# Substitution by substitution: a nanobody against a DUF2185 protein

The target is a DUF2185 domain-containing protein.

Target sequence: MGFFNKLKFNKNHKLLDEKFPFYDNPNTAVITCSHIIDKENPILYVSHDANDGMWQFLCGKEHEIEDSKIISLKEMYEIDKSIGILKNMACGYYAQRKNKDEEWIIKKHNN

Starting nanobody sequence: DVQLVESGGGLVQPGGSLRLSCAASGFTLDNYSLSWFRQAPGKEREFIGAISHKRSYFYYAVSEKGRFTISRDNSKNTLYLQMNSLRPEDTAVYYCAALEFVLYGFVLKGTFYWGQGTLVTVSS

Structure prediction before any mutation:
Amino acid sequence: MGFFNKLKFNKNHKLLDEKFPFYDNPNTAVITCSHIIDKENPILYVSHDANDGMWQFLCGKEHEIEDSKIISLKEMYEIDKSIGILKNMACGYYAQRKNKDEEWIIKKHNN
Amino acid sequence: DVQLVESGGGLVQPGGSLRLSCAASGFTLDNYSLSWFRQAPGKEREFIGAISHKRSYFYYAVSEKGRFTISRDNSKNTLYLQMNSLRPEDTAVYYCAALEFVLYGFVLKGTFYWGQGTLVTVSS
């Protein structure tokens, strides 16, 4: 009757091994900055481009062109799995947060 | 004019090798992030890998990342993709791309310049 210690067995391993949360192909190229790749700064800005569906994942600091990087969406997700909650963010939208512990605030690009 | 031209595609048997080249004209590759992509029939274009102007990252889209090697030759303004141990599922049009970034405040905007593609067919 009290089998509470059996309720939690190995489900986390299966989730980690199997599911990529974005609808985009895991090998999709994304734009990011060196500050995120080098783990200096957290992801604070995410954009989903209206024109070509490009994802960008940036820190909140000023950037120079030399900071730009291209990696796979899968690798970006493995750097910070909290971006997976944005899987439903439509093209033409962006998300920002003040720090890694805050909720994303989603807004439409206005070009 | 900024132009990228791929070459080196063709018909190859399974287990064979090919070296693809991407020659740039009208700009210096040193200043761009450079990438290889491929598109198999009926599939979306997929990212194979990239080399930044500072050589900070290589990515290999297939599980056999030891089979593909990206390199560049700055003296020839050329990007390469060495493909070994080729398989039928590697059949695709292979594209190189150069990514030009522009800053809008803290946001990086990328513009891709694409080559025309070179067909690789892996067949018995």

All structures and binding outcomes here are computed predictions, with no experiment behind them.

## 1. Y57V + L108Q

Binder Y57, in CDR2, grazes target I70 and I71. In CDR3, L108 rests against target L58, H63 and S68, and its backbone hydrogen-bonds to Q56.

Y57V + L108Q likely makes a looser binder than the starting design, which remains the incumbent. No reliable pose emerges, so contacts cannot show which substitution is responsible.

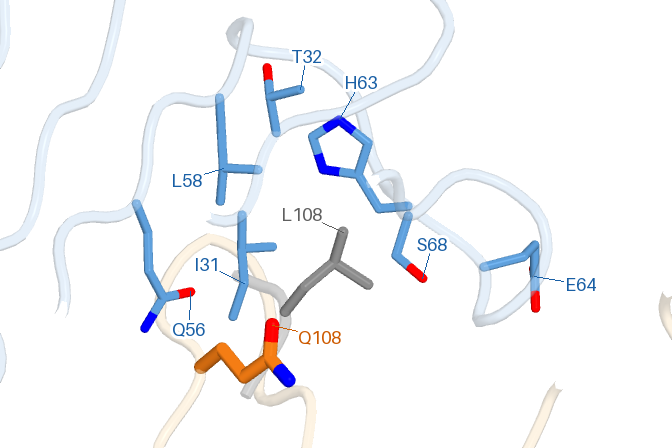
L108Q near target Q56, L58 and H63, with the old side chain gray, the new one orange and target residues blue. The close-ups each come from a single predicted structure, whose polar contacts are dashed; a bond that most other predictions lack is treated as absent in the text.

## 2. Y59K

Binder Y59, in CDR2, lies against target S72 and E75.

With Y59K, predicted binding drops, and the incumbent stays. The candidate cannot be placed with confidence. Lysine could in principle pair with target E75, but charge apparently does not replace what tyrosine offers.

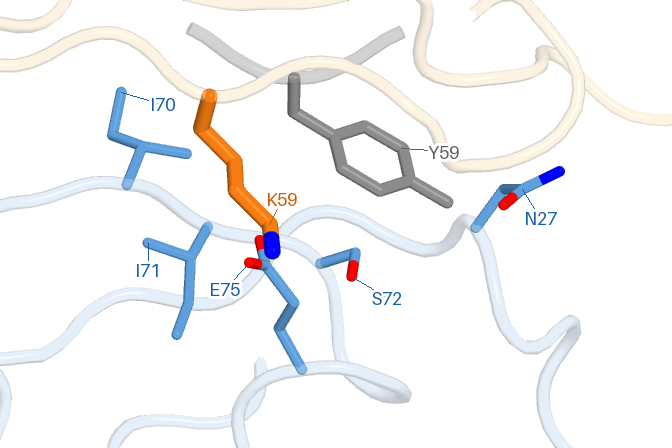
Y59K, laid onto the earlier design's pose, near target S72 and E75.

## 3. Y57W

Binder Y57 makes only glancing contact with target I70 and I71.

Y57W makes for a better predicted binder and becomes the incumbent. Tryptophan packs against target I37, K69 and I71, so its larger ring probably covers nonpolar surface that tyrosine hardly reaches. The gain comes despite losing a salt bridge between binder K109 and target D49.

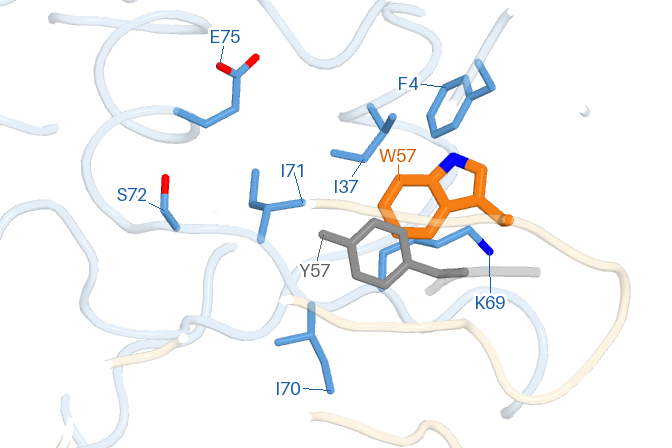
Y57W beside target I37, K69 and I71.

## 4. W57P + F58I

Binder W57 covers target I37, K69 and I71, while its neighbor F58 has no consistent target contact.

The pair severely impairs modelled binding and is discarded. No dependable pose is found. Proline removes the large ring and may distort CDR2, although F58I could also contribute.

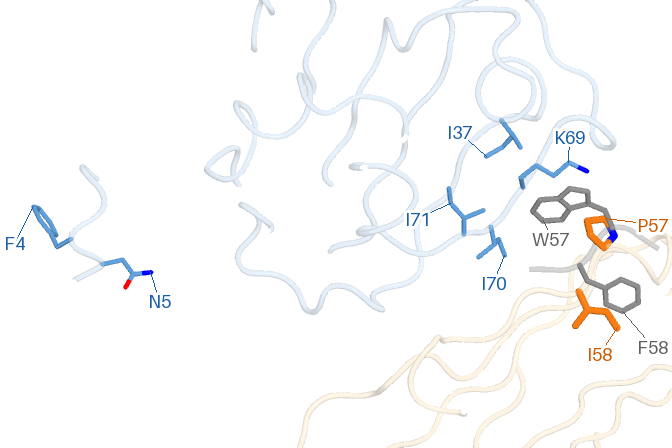
W57P + F58I near target I37, K69 and I71.

## 5. L108F

In the incumbent, binder L108 touches target L58 and H63.

L108F sends predicted binding sharply up and is carried forward. Phenylalanine keeps those contacts, adds target I31, D67 and S68, and restores the backbone hydrogen bond to Q56. Binder F47, K54 and Y59 also gain interactions with target N27, E66 and S72, respectively. The ring plausibly fills this site more completely and seats the whole nanobody better.

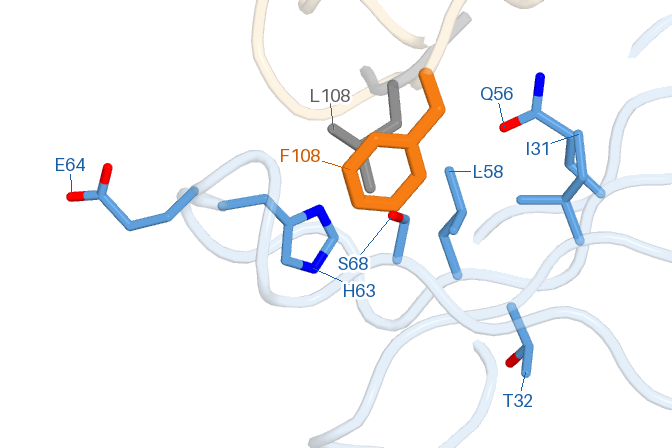
L108F among target I31, L58, H63 and S68.

## 6. F106M

Binder F106, in CDR3, contacts target Y45, L58 and G60, and its backbone hydrogen-bonds to H63.

F106M likely loosens binding, so the incumbent stands. Methionine retains only target G60. The flexible chain may be poorer at holding the loop against target Y45.

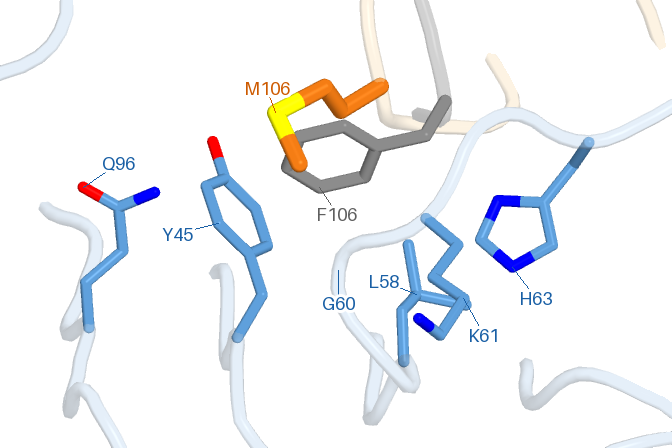
F106M near target Y45, L58 and G60.

## 7. L99V + L103N + V107F

All three positions lie in CDR3. Binder L99 touches target I31 and I70, L103 meets target H63, E64 and I65, and V107 rests on target Y45 and L58.

With these substitutions, computed binding falls, and none is kept. V99 retains only target I70, N103 touches target I65 and hydrogen-bonds to the H63 backbone, and F107 merely skims the surface. Binder G105 gains a backbone bond to target H63, but binder F101, F106 and F108 all lose packing. The loop seems to shift, though no single substitution can be blamed.

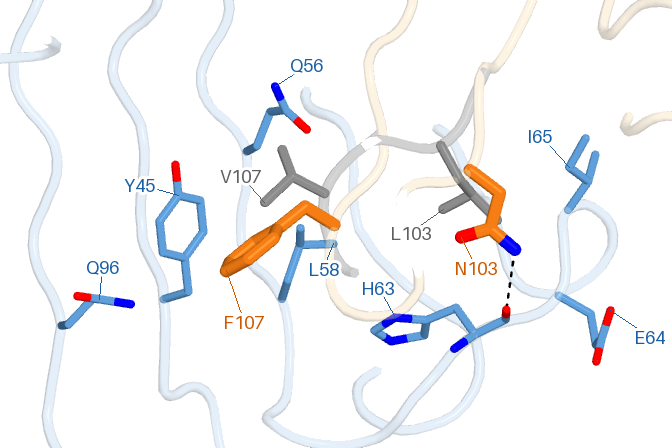
L103N + V107F near target Y45, L58, H63 and I65.

## 8. F101L + V107G

Binder F101, in CDR3, contacts target I31, I65, S68 and I70, and V107 sits against target Y45 and L58.

Together they make for a better binder in the prediction, and the new incumbent. L101 keeps only target I65, and G107 has little contact. Binder F108 gains target I65 but loses D67, while binder L103 and F106 also shed contacts. The thinner packing does not explain the gain; perhaps smaller residues let the loop relax.

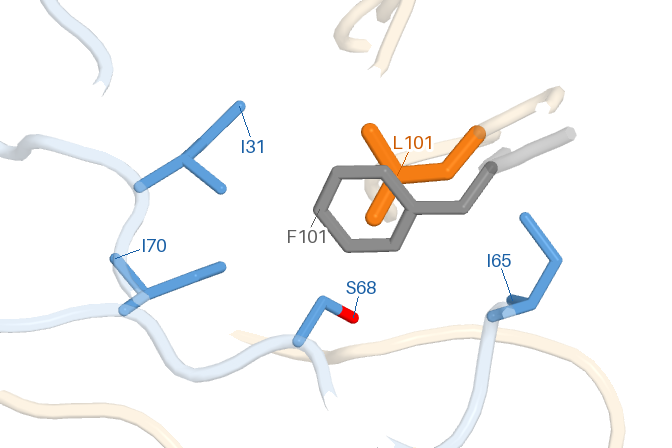
F101L near target I31, I65, S68 and I70.

## 9. G107Q

Binder G107 only brushes target Y45, Q56 and L58.

G107Q impairs predicted binding, so glycine stays. Glutamine both packs against and hydrogen-bonds to target Y45, and binder L103 and F106 regain target H63 and G60, respectively. These added contacts do not account for the decline. Fitting a long polar chain here may cost more than it returns.

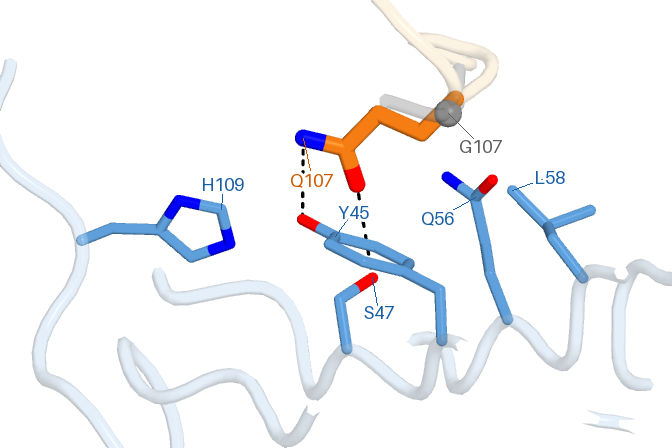
G107Q beside target Y45, Q56 and L58.

## 10. H53P + L103P + F112W

Binder H53, in CDR2, touches target I65 and E66. In CDR3, L103 meets target E64 and I65, and F112 rests on target M54.

Modelled binding is up against the incumbent, and all three are adopted. P53 makes only faint contact, P103 keeps target I65, and W112 keeps target M54. Binder S33 and F108 gain target I70 and E64, respectively, while other contacts lapse, including binder F47's backbone bond to target N27. The prolines may stiffen the loops usefully, but their effect cannot be separated from tryptophan's.

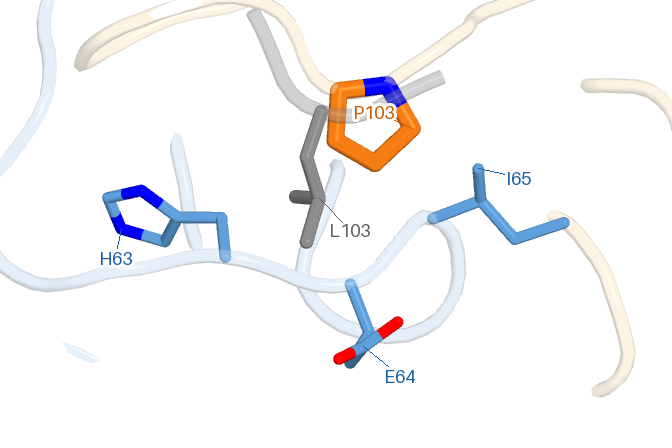
L103P near target H63, E64 and I65.

## 11. Y59H + P103G + F106W + F108Y

Binder Y59 now lies against target I71, S72 and E75, hydrogen-bonding to S72 and E75. Binder P103 touches target I65, F106 touches target Y45, and F108 sits among target I31, L58, H63, E64 and S68.

This set likely gives a looser binder and is dropped. Y108 adds hydrogen bonds to the target backbone at E64 and S68, and W106 adds target G60. However, H59 loses target S72, and G103 loses target I65. Those losses, or a floppier loop, may outweigh the additions.

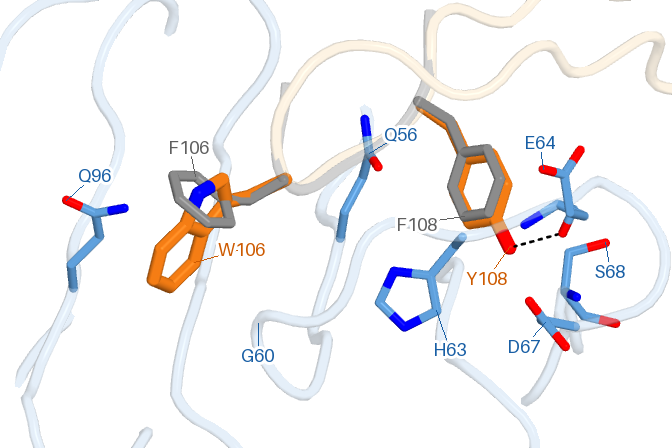
F108Y + F106W near target G60, H63, E64 and S68.

## 12. S33I + S52G + F106L + G110S

Binder S33, in CDR1, touches target I70, and S52, in CDR2, touches target K69. In CDR3, F106 rests on target Y45 and G110 grazes target D52.

With this set, predicted binding rises, and the candidate becomes the incumbent. I33 and L106 keep their predecessors' partners, while G52 loses steady contact. S110 hydrogen-bonds to target D52 and, through its backbone, to N51. Binder W57 gains target I70 and a bond to the S68 backbone, although some packing elsewhere is lost. The new hydrogen bonds and a more hydrophobic partner for target I70 may share the credit.

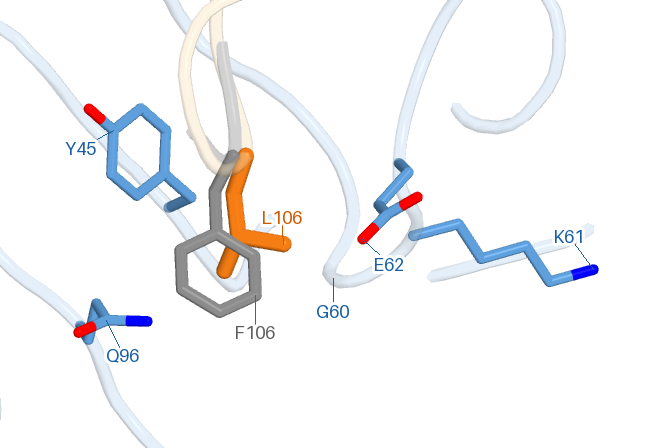
F106L near target Y45 and G60.

## 13. G105H

Binder G105, in CDR3, scarcely reaches target E62.

G105H makes for an essentially unchanged binder in the prediction, and the incumbent stays. Histidine finds no steady partner, suggesting that it faces solvent.

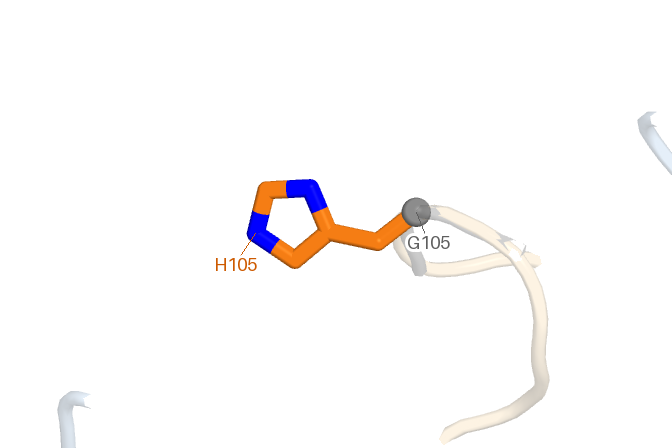
G105H, with no target residue close enough to draw.

## 14. Y59I

Binder Y59 packs against target I71 and E75 and hydrogen-bonds to S72 and E75.

Y59I weakens computed binding and is set aside. Isoleucine touches target K69 and I71 but makes none of those hydrogen bonds. Nonpolar contact alone appears insufficient here.

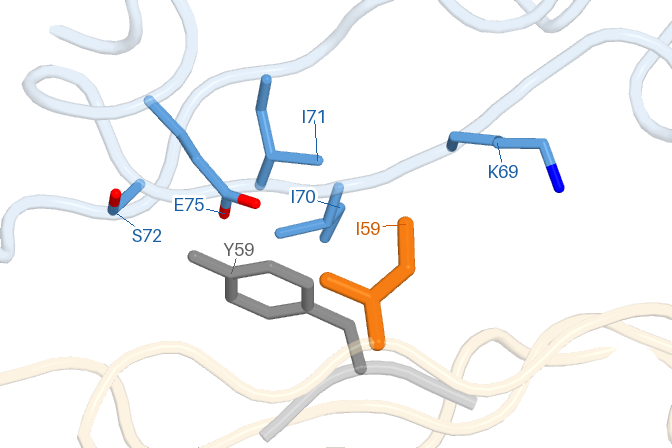
Y59I near target K69, I71, S72 and E75.

## 15. L101V + L106Y + F108Y + S110D

Binder L101 touches target I31 and I65, and L106 touches target Y45. Binder F108 sits among target I31, L58, H63, E64 and S68, while S110 bonds to target N51 and D52.

Predicted binding is about flat against the incumbent, which is retained. Y108 adds bonds to the target backbone at E64 and S68, and Y106 extends to target G60, K61 and E62. Meanwhile, V101 loses target I31. D110 trades its hydrogen bonds for contact with target I31 and M54 and brings negative charge near target D49 and D52. Gains and penalties may cancel.

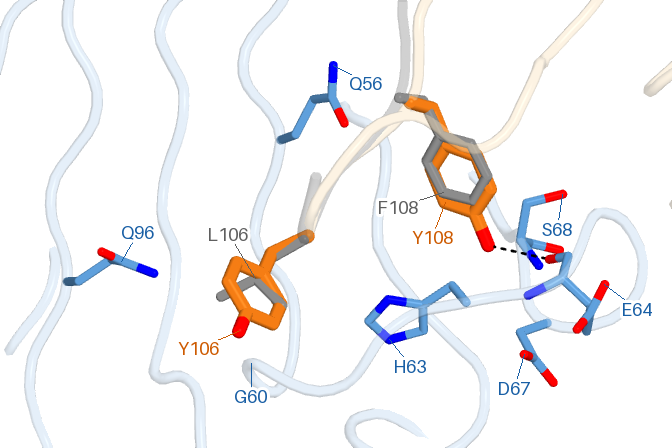
F108Y + L106Y near target G60, H63, E64 and S68.

## 16. Y59V

Binder Y59 still rests on target I71 and E75, with hydrogen bonds to S72 and E75.

Y59V likely makes a far looser binder and is rejected. Valine touches only target I70, and the binder's framework residues E44 and F47 lose their hydrogen bonds to target N25 and N27, respectively. The short side chain probably cannot span the gap that tyrosine bridges, unsettling the adjacent interface.

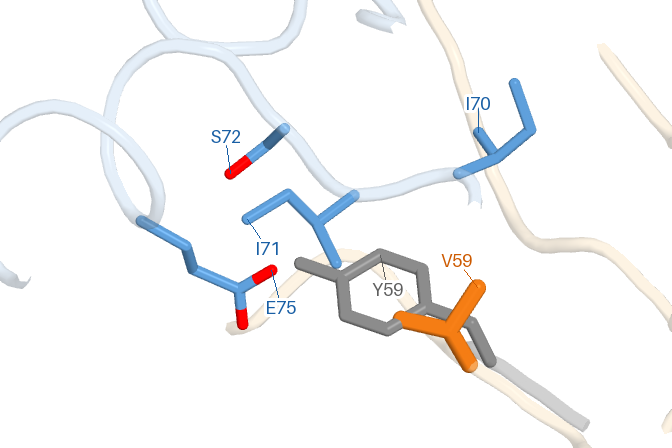
Y59V near target I70, I71, S72 and E75.

## What this target wants from a binder

Candidate 12 is the best design overall, predicted to bind far better than the start, with a confidently modelled interface. It carries S33I + S52G + H53P + Y57W + F101L + L103P + F106L + V107G + L108F + G110S + F112W.

Final sequence: DVQLVESGGGLVQPGGSLRLSCAASGFTLDNYILSWFRQAPGKEREFIGAIGPKRSWFYYAVSEKGRFTISRDNSKNTLYLQMNSLRPEDTAVYYCAALELVPYGLGFKSTWYWGQGTLVTVSS

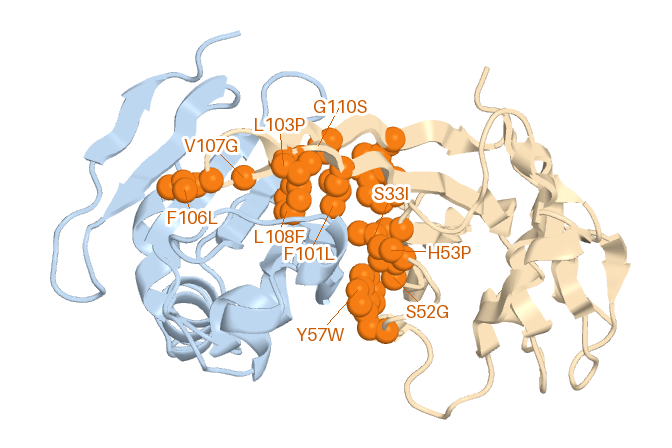
The final complex, with the target pale blue, the binder pale orange and side chains that differ from the start as orange spheres.

The predictions favor three aromatic anchors on the binder, each supported by single substitutions. W57 covers target S68, K69 and I70. Y59 combines packing with hydrogen bonds to target S72 and E75, and every candidate replacing it fares worse. F108 fills the site around target I31, L58 and H63. Tyrosine there adds hydrogen bonds, but appears only in combinations that bring no predicted gain.

Around these anchors, the favored design has nonpolar side chains: I33 and L99 on target I70, L101 on target I31 and I65, L106 on target Y45, and W112 on target M54. Binder P53, P103, G107 and the hydrogen-bonding S110 also belong to it, though none is introduced alone. Framework E44 and F47 hold target N25 and N27.

The predictions argue against methionine at binder position 106 and glutamine at 107. More tentatively, they disfavor losing the rings at 57 and 108, adding bulk at 107, or placing an acid at 110 beside target D49 and D52. Extra contacts do not by themselves mean better predicted binding, so judge each substitution by how the whole interface responds.